# Fitting a helical minibinder to a Clostridium SIS domain protein

The site on this SIS domain-containing protein from Clostridium is a largely helical surface where leucine, isoleucine, methionine and alanine lie among lysines and aspartates. A binder must cover the nonpolar parts closely without stranding the charges beside them. All structures and binding effects described here are computed, and none has been measured.

Target sequence: MNSKEIIQGIKEKQGEIKSVIFVGCGASKADLYPAKYFLDGNAKALRVSHYTANEFNYATPEAVNDKSIVITASLGGTTPETVQANARAKELGAHVISLTRTVDSPLTKDADYVVYHRFAESYSAKLEKMGFALELAVEILQQFEGYDNYEDMQLAFSKIYDLADTAAKSAILDAKKFANEYKDSQ

Starting binder: EEEEEEEEELEEAEEDLEEFFEEAAEMDDEDDIEFLAALFAVHMLIRFSAKTFDKIKEKVEKRVEEN

Co-folded model of the target and the binder:
């Protein structure tokens, strides 16, 4: 299922969503930040939050319920605290979406939907980790509130891989040029 | 009015592009530069119009070609 189909499925089951909670550990939590940032800047009614899995498990927000979408990430699907967060969120009736590369991993057991990373070799693997969460965020906004720039976002989103790769290349070329000039001046 | 708003948006985006290059210049590891570039691309996508995004993308492409 793609991001559009996942959010359509949630909307069909639950006509109203009031909150989106991003949960992860370490790098996986950081990879969810662009999606949170997007919703913070564009959502008018949705409440958006971002926790470590331990924060979520130890002090689960009282507002987590069946009108919540909980988005978790664990690359291998085995991070114990994140697996526990899925179980906690499901117990509270939230709609659980999990991002991982590993089919049938522990993370998938309590996920209502799973988005699998593929790691396209022609793109930054880091951008793929962030990008699926961002795609979900865009669909959540569009389907539950509406997003005036949705079509423009979809077109620009297809180009963000090129921008990221070209910007990285440009910066790396600058670093090499500077290093050579320094050596020559020695 | 609309042209003035677009010009101000482009100026902001160009400042953010300069900040990206300044930050990247302090990094030793190409993987860190690639991570920063991914965040920069997402920032451009989220913060700015598609028109401004395209203008920044063209500017970066030209920068690579001229190096």
């Amino acid at each position: 299922m793609n991001s559009k189909e996942i959010i359509q499925g949630i909307k069909e089951k639950q006509g109203e969503i009031k909150s989106v909670i991003f949960v992860g550990c370490g790098a996986s939590k950081a990879d969810l930040y662009p999606a949170k940032y997007f919703l913070d800047g564009n959502a008018k009614a949705l409440r958006v939050s971002h926790y470590t899995a331990n924060e979520f498990n130890y002090a689960t927000p009282e507002a987590v319920n069946d009108k919540s979408i909980v988005i978790t990430a664990s690359l291998g699907g085995t991070t114990p605290e994140t697996v526990q967060a899925n179980a906690r969120a499901k117990e509270l009736g939230a709609h659980v979406i999990s991002l991982t590369r590993t089919v049938d991993s522990p993370l998938t057991k309590d996920a209502d939907y799973v988005v699998y990373h593929r790691f396209a070799e022609s793109y930054s693997a880091k951008l793929e980790k962030m990008g699926f969460a961002l795609e979900l965020a865009v669909e959540i906004l569009q389907q539950f509130e509406g997003y005036d720039n949705y079509e423009d976002m979809q077109l620009a989103f297809s180009k963000i891989y090129d921008l990221a790769d070209t910007a990285a290349k440009s910066a790396i070329l600058d670093a090499k040029k500077f290093a050579n000039e320094y050596k020559d001046s020695q | 009015e609309e042209e003035e708003e677009e010009e101000e948006e482009l100026e902001e985006a160009e400042e953010d592009l300069e900040e990206f290059f300044e930050e990247a210049a302090e990094m030793d590891d190409e993987d860190d530069i690639e991570f920063l570039a991914a965040l920069f691309a997402v920032h451009m996508l989220i913060r700015f119009s598609a028109k401004t995004f395209d203008k920044i993308k063209e500017k970066v492409e030209k920068r690579v070609e001229e190096n």

The binder has 67 residues and three helices, so higher residue numbers always belong to the target. Lower numbers are the binder's unless marked otherwise. Each mutant is made from the running best and compared with it.

## Helix 3 and its neighbors

Problem: What happens on changing lysine 57 to leucine, in helix 3?

Solution: The mutant ranks about the same and is not kept. Lys57 lies against the target's Asp162 and Leu163; leucine keeps both and adds Lys159. A hydrocarbon chain seems able to stand in for the lysine here.

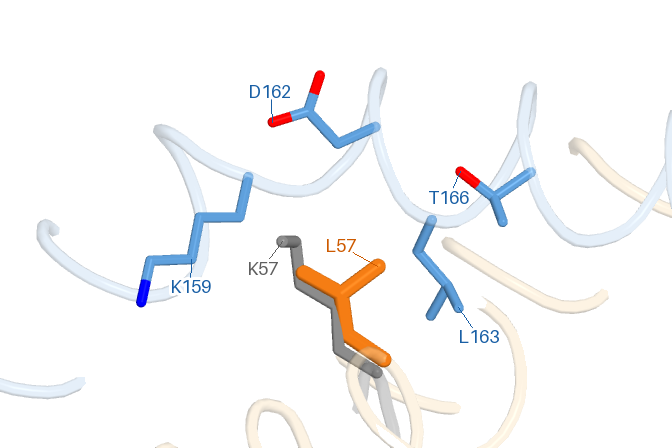
Lysine 57 to leucine near target Lys159, Asp162, Leu163 and Thr166, with the old side chain gray, the new one orange and target residues blue. The close-ups each come from a single predicted structure, whose polar contacts are dashed; the text counts only contacts that most of the models share.

Problem: How does phenylalanine 53 to glutamine, also in helix 3, fare?

Solution: Predicted affinity falls, and Phe53 stays. Its ring covers Ile160, Leu163 and part of Lys159, whereas glutamine only grazes Ala156. A new salt bridge from Lys57 to Asp162 does not make up the difference, which suggests that this patch needs broad nonpolar cover.

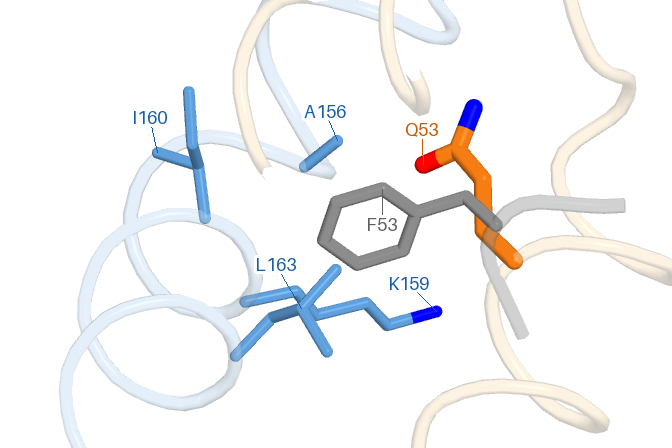
Phenylalanine 53 to glutamine, with target Ala156, Lys159, Ile160 and Leu163.

Problem: What follows from combining leucine 45 to phenylalanine, lysine 57 to arginine and arginine 63 to glutamine?

Solution: The combination ranks worse and is dropped. Phe45, in helix 2, meets the same Met153, Ala156 and Ile160 as leucine. Arg57 brings positive charge close to Lys159, while Gln63 gives up arginine's hydrogen bond to Ser170 and salt bridge to Asp174. Either polar change could be costly, but no edit can be singled out.

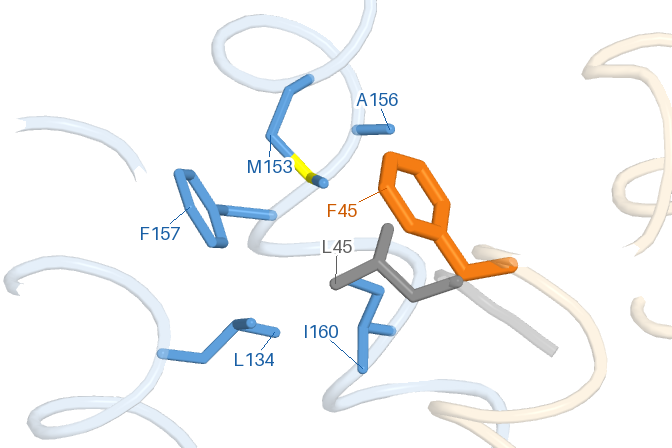
Leucine 45 to phenylalanine, with target Leu134, Met153, Ala156, Phe157 and Ile160.

Problem: What about phenylalanine 20 to tryptophan, lysine 57 to glutamate and arginine 63 to valine?

Solution: This mutant ranks far worse and is discarded. The model cannot place it reliably, so its contacts are unknown. Tryptophan may crowd the spot where Phe20, in helix 1, meets Ala167 and Ala171. Glutamate could repel Asp162, and valine cannot pair with Asp174.

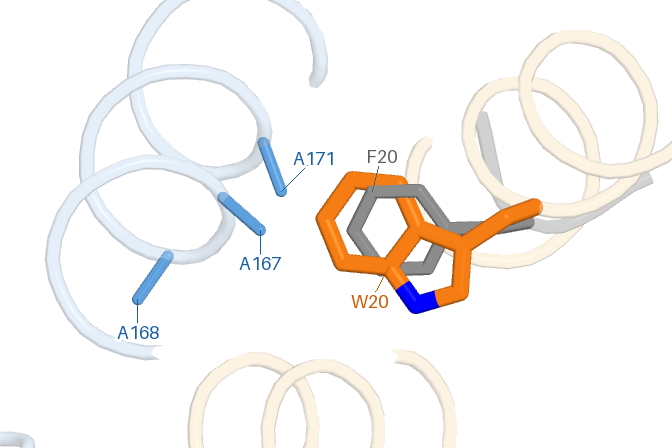
Phenylalanine 20 to tryptophan, with target Ala167, Ala168 and Ala171.

Problem: What is the effect of valine 64 to alanine, near the end of helix 3?

Solution: Predicted affinity rises, making this the running best. Valine rests on Lys169 and Ser170, while alanine just brushes Thr166 and Ser170. Elsewhere, binder Asn67 gains a hydrogen bond to Ser170, and Glu30 a salt bridge to Lys176. The smaller side chain may let the binder settle into these polar contacts.

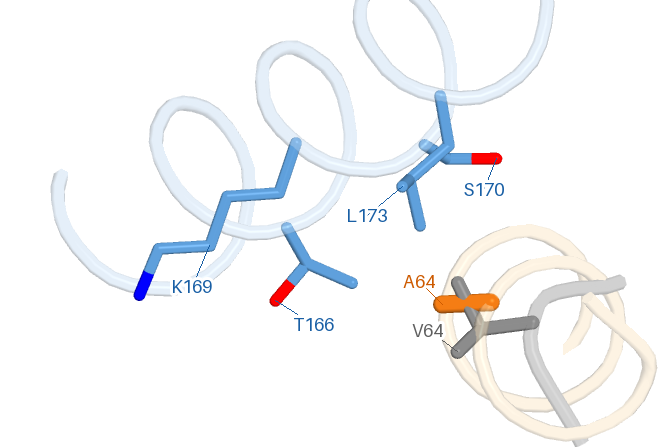
Valine 64 to alanine, with target Thr166, Lys169, Ser170 and Leu173.

## Around the Lys126 and Ala171 edges

Problem: How does phenylalanine 35 to aspartate, in helix 2, compare?

Solution: The edit is computed to be favorable and is carried forward. In the running best, Phe35 touches the target's Ala30, Tyr33 and Met130; aspartate lies against Lys126 instead. The neighbors shift too, with Leu39 leaving the target's Tyr33 and Pro34 for Lys126 and Met130. An acid plausibly suits this lysine, though no salt bridge appears, and the reseating may matter as much.

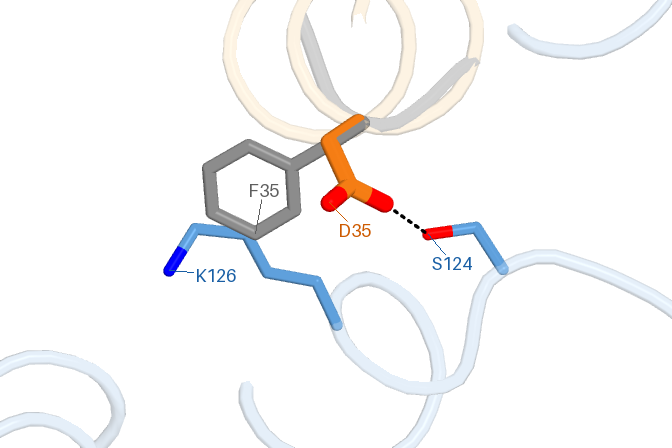
Phenylalanine 35 to aspartate, with the old binder overlaid on the new pose, beside target Ser124 and Lys126.

Problem: What comes of alanine 24 to leucine, in helix 1?

Solution: Predicted affinity falls sharply, so Ala24 stays. Leucine turns a glancing contact with Ala171 into a full one, but Phe20 loses that same residue, Leu39 loses Lys126 and Phe53 loses Ala156. The extra bulk probably props the binder away from the surface.

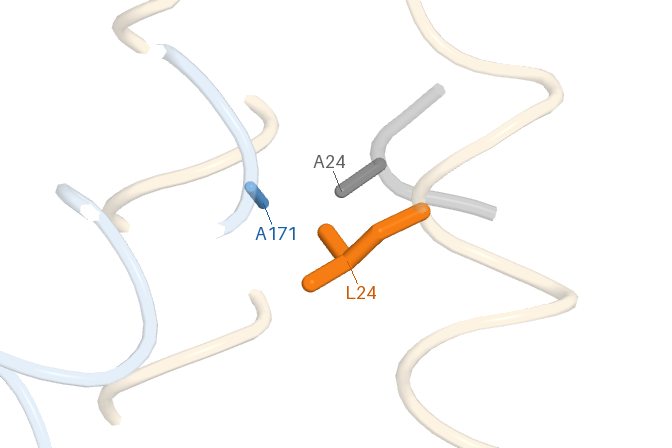
Alanine 24 to leucine, with target Ala171.

Problem: What results from glutamate 30 to phenylalanine, phenylalanine 53 to lysine and alanine 64 to valine?

Solution: The mutant ranks far worse and is set aside. No trustworthy arrangement of the complex emerges. The edits remove Glu30's salt bridge to Lys176, put a positive charge where a ring covered Ala156, Lys159 and Leu163, and undo the earlier gain at position 64. Their separate costs are unknown.

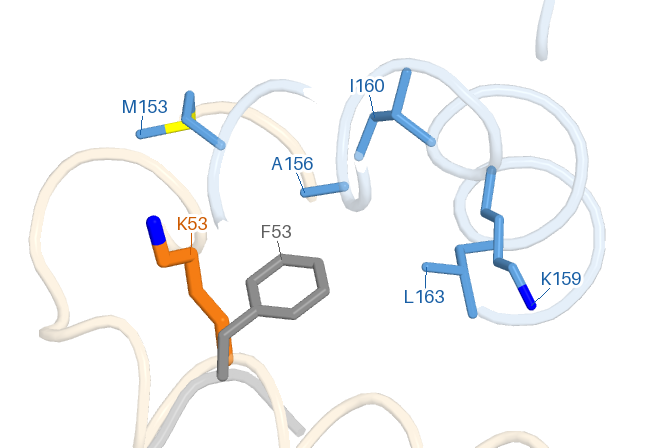
Phenylalanine 53 to lysine, with target Met153, Ala156, Lys159, Ile160 and Leu163.

Problem: How do phenylalanine 21 to tyrosine, leucine 39 to glutamate and aspartate 54 to glutamate, one in each helix, fare together?

Solution: They rank better, and all three enter the running best. Tyr21 keeps the ring against Ser170 and Ala171 and adds a hydrogen bond to Ser170. Glu39 retains leucine's contacts with Lys126 and Met130 while forming a salt bridge to Lys126. Glu54 preserves the bridge to Lys159 and also lies along that lysine. Each adds something without giving up a partner, but the credit belongs to the set.

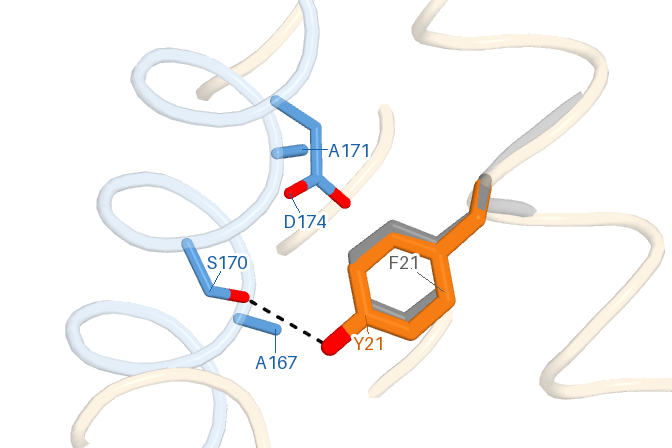
Phenylalanine 21 to tyrosine, with target Ala167, Ser170, Ala171 and Asp174.

## Helix 2 and the nonpolar center

Problem: What does valine 42 to isoleucine do?

Solution: Predicted affinity is essentially unchanged, and Val42 stays. Valine already meets the target's Pro34, Met130 and Ile160, and isoleucine extends this to Leu127. There seems to be room for another carbon but little reward for it.

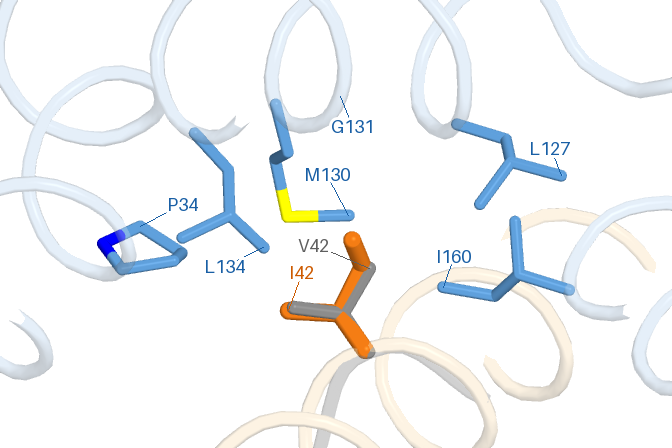
Valine 42 to isoleucine, with target Pro34, Leu127, Met130, Gly131, Leu134 and Ile160.

Problem: And if valine 42 to isoleucine comes with glutamate 34 to arginine and methionine 44 to isoleucine?

Solution: The mutant ranks level with the running best and is not adopted. Ile42 now trades Ile160 for Leu127. Arg34, like the glutamate, only skims the target, and Ile44 lets go of Leu163. Binder Arg47 gains a hydrogen bond to target Tyr37, so small gains and losses may cancel.

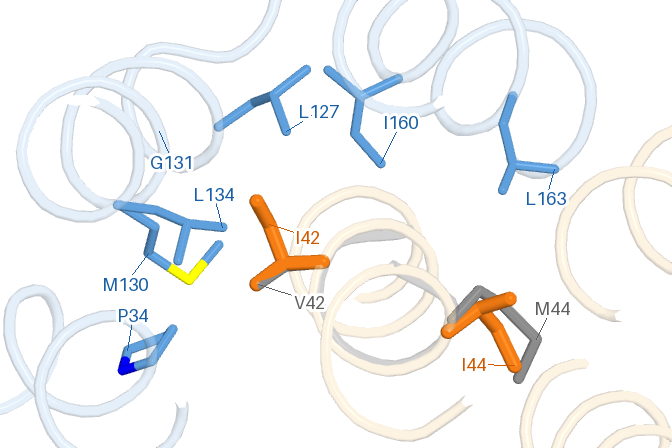
Valine 42 to isoleucine and methionine 44 to isoleucine, with target Pro34, Leu127, Met130, Gly131, Leu134, Ile160 and Leu163.

Problem: What is the outcome of aspartate 35 to glutamate, phenylalanine 40 to leucine and phenylalanine 53 to methionine?

Solution: The set is computed to be strongly unfavorable and is dropped. Glu35 still meets Lys126, but Leu40 fails to hold the ring's contacts with Leu163 and Ala167. Met53 loses Lys159 and only brushes Ala156 and Leu163, and Lys57 comes away from Lys159 and Leu163. Uncovering Leu163 from several sides is a likely cause, though the edits are not separated.

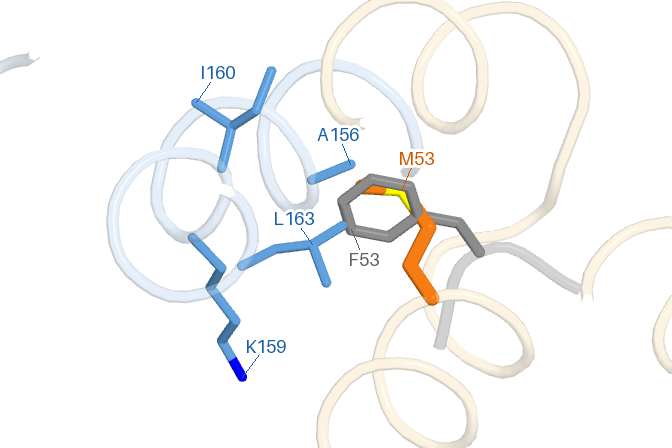
Phenylalanine 53 to methionine, with target Ala156, Lys159, Ile160 and Leu163.

Problem: What happens with leucine 45 to alanine?

Solution: This mutant ranks worse, so Leu45 remains. Leucine sits among Met153, Ala156, Phe157 and Ile160. Alanine loses Phe157 and hardly reaches the others, probably leaving a nonpolar hollow unfilled.

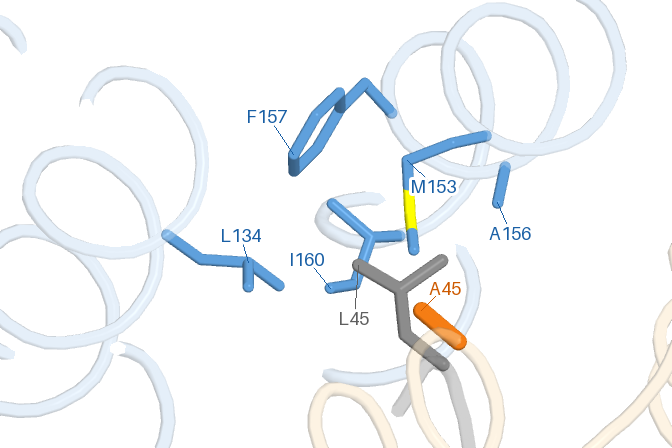
Leucine 45 to alanine, with target Leu134, Met153, Ala156, Phe157 and Ile160.

Problem: How does glutamate 34 to arginine fare alone?

Solution: It is computed to be neutral and is not kept. Both side chains graze Ser124 and Ala168, and arginine also grazes Ile172. With no charged target partner in contact, reversing the charge appears to matter little.

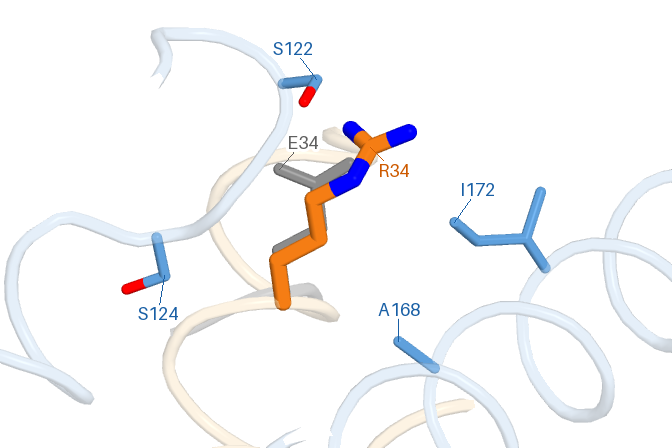
Glutamate 34 to arginine, with target Ser122, Ser124, Ala168 and Ile172.

Problem: What about methionine 44 to isoleucine alone?

Solution: The ranking hardly moves, and Met44 stays. Methionine touches Leu163, whereas isoleucine has no lasting target partner, and Phe40 slips off Ala167. Both contacts seem dispensable, perhaps because other binder residues still surround Leu163.

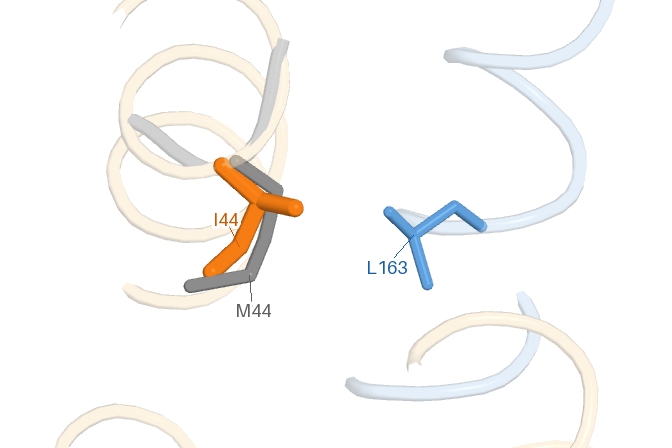
Methionine 44 to isoleucine, with target Leu163.

Problem: What follows from isoleucine 33 to aspartate?

Solution: Predicted affinity falls steeply, and Ile33 is retained. Isoleucine lies against Ile172, while the mutant cannot be positioned with any certainty. Pressing a carboxylate onto a nonpolar surface would cost it water and offer no partner in return, which may explain the result.

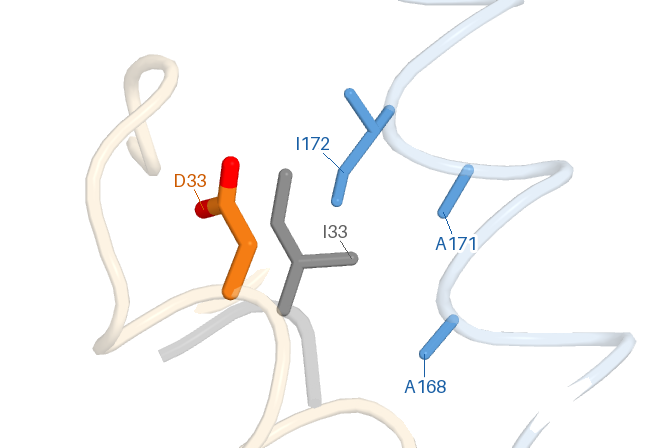
Isoleucine 33 to aspartate, with target Ala168, Ala171 and Ile172.

Problem: How does methionine 44 to tryptophan compare?

Solution: It is computed to be unfavorable and is discarded. Tryptophan still touches Leu163, but binder Ala37 loses Ala164, Phe40 loses Ala167 and Phe53 loses Lys159. Since isoleucine is tolerated here, the trouble is probably a large ring displacing its neighbors.

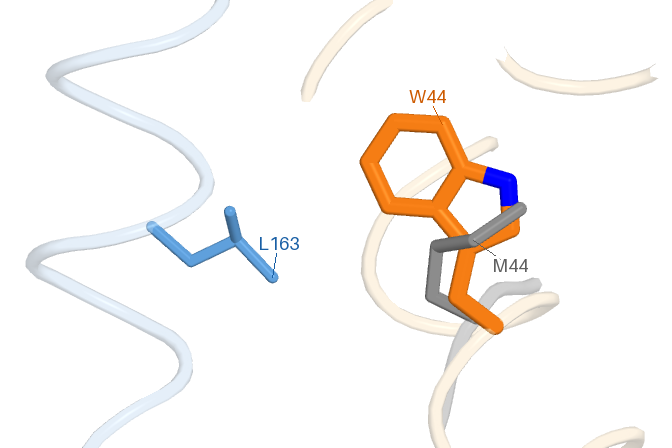
Methionine 44 to tryptophan, with target Leu163.

## The rim at Lys159

Problem: What is the effect of glutamate 54 to tyrosine, in helix 3?

Solution: Predicted affinity holds about steady, and Glu54 stays. Tyrosine gives up the salt bridge to Lys159 but lies against Leu155, Ala156 and Lys159 and hydrogen-bonds to the backbone of Ala156. Binder Ala50 loses Asp152. The new contacts appear roughly to repay the lost ones.

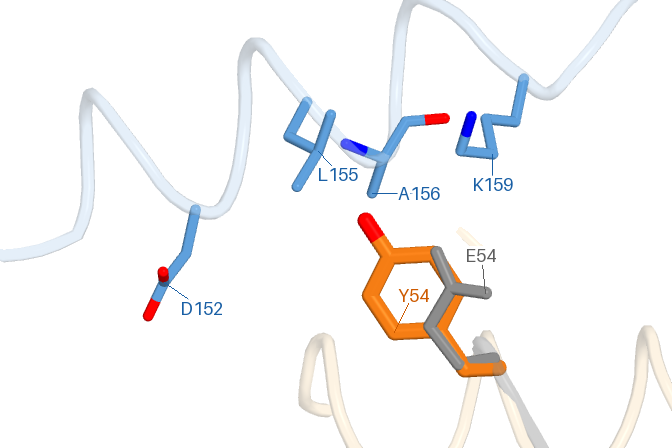
Glutamate 54 to tyrosine, with target Asp152, Leu155, Ala156 and Lys159.

## The whole interface

The best design overall carries phenylalanine 21 to tyrosine, phenylalanine 35 to aspartate, leucine 39 to glutamate, aspartate 54 to glutamate and valine 64 to alanine. It ranks far better than the start, and its interface is predicted with confidence.

Final binder: EEEEEEEEELEEAEEDLEEFYEEAAEMDDEDDIEDLAAEFAVHMLIRFSAKTFEKIKEKVEKRAEEN

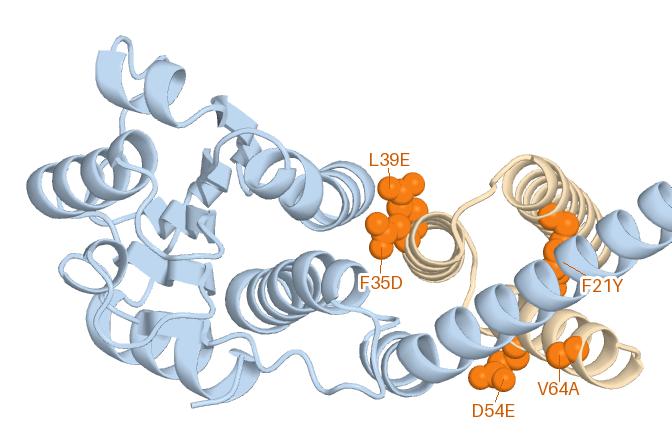
The final complex, with the target pale blue, the binder pale orange and side chains that differ from the start as orange spheres.

The predictions favor a closely fitted nonpolar center. Single edits support an aromatic ring at binder position 53 over Ala156, Lys159 and Leu163, a leucine-sized side chain at 45 beside Phe157 and Ile160, and a nonpolar one at 33 against Ile172. Phe20, Ala37, Phe40, Ala41, Val42, Ile46 and Val60 complete this surface in the model, though their individual worth is less well established.

Around the edge, the predictions favor polar partners: acids at 35 and 39 beside Lys126, Tyr21 at Ser170, Glu30 at Lys176 and Arg63 at Asp174. Only the acid at 35 is tested alone. Positions 34, 42, 54 and 57 tolerate the single substitutions tried, and 24 and 64 do better with alanine than with the larger alternatives. The changes to avoid are added bulk at 24, a large ring at 44, a much smaller side chain at 45, and polar or charged replacements at 33 and 53.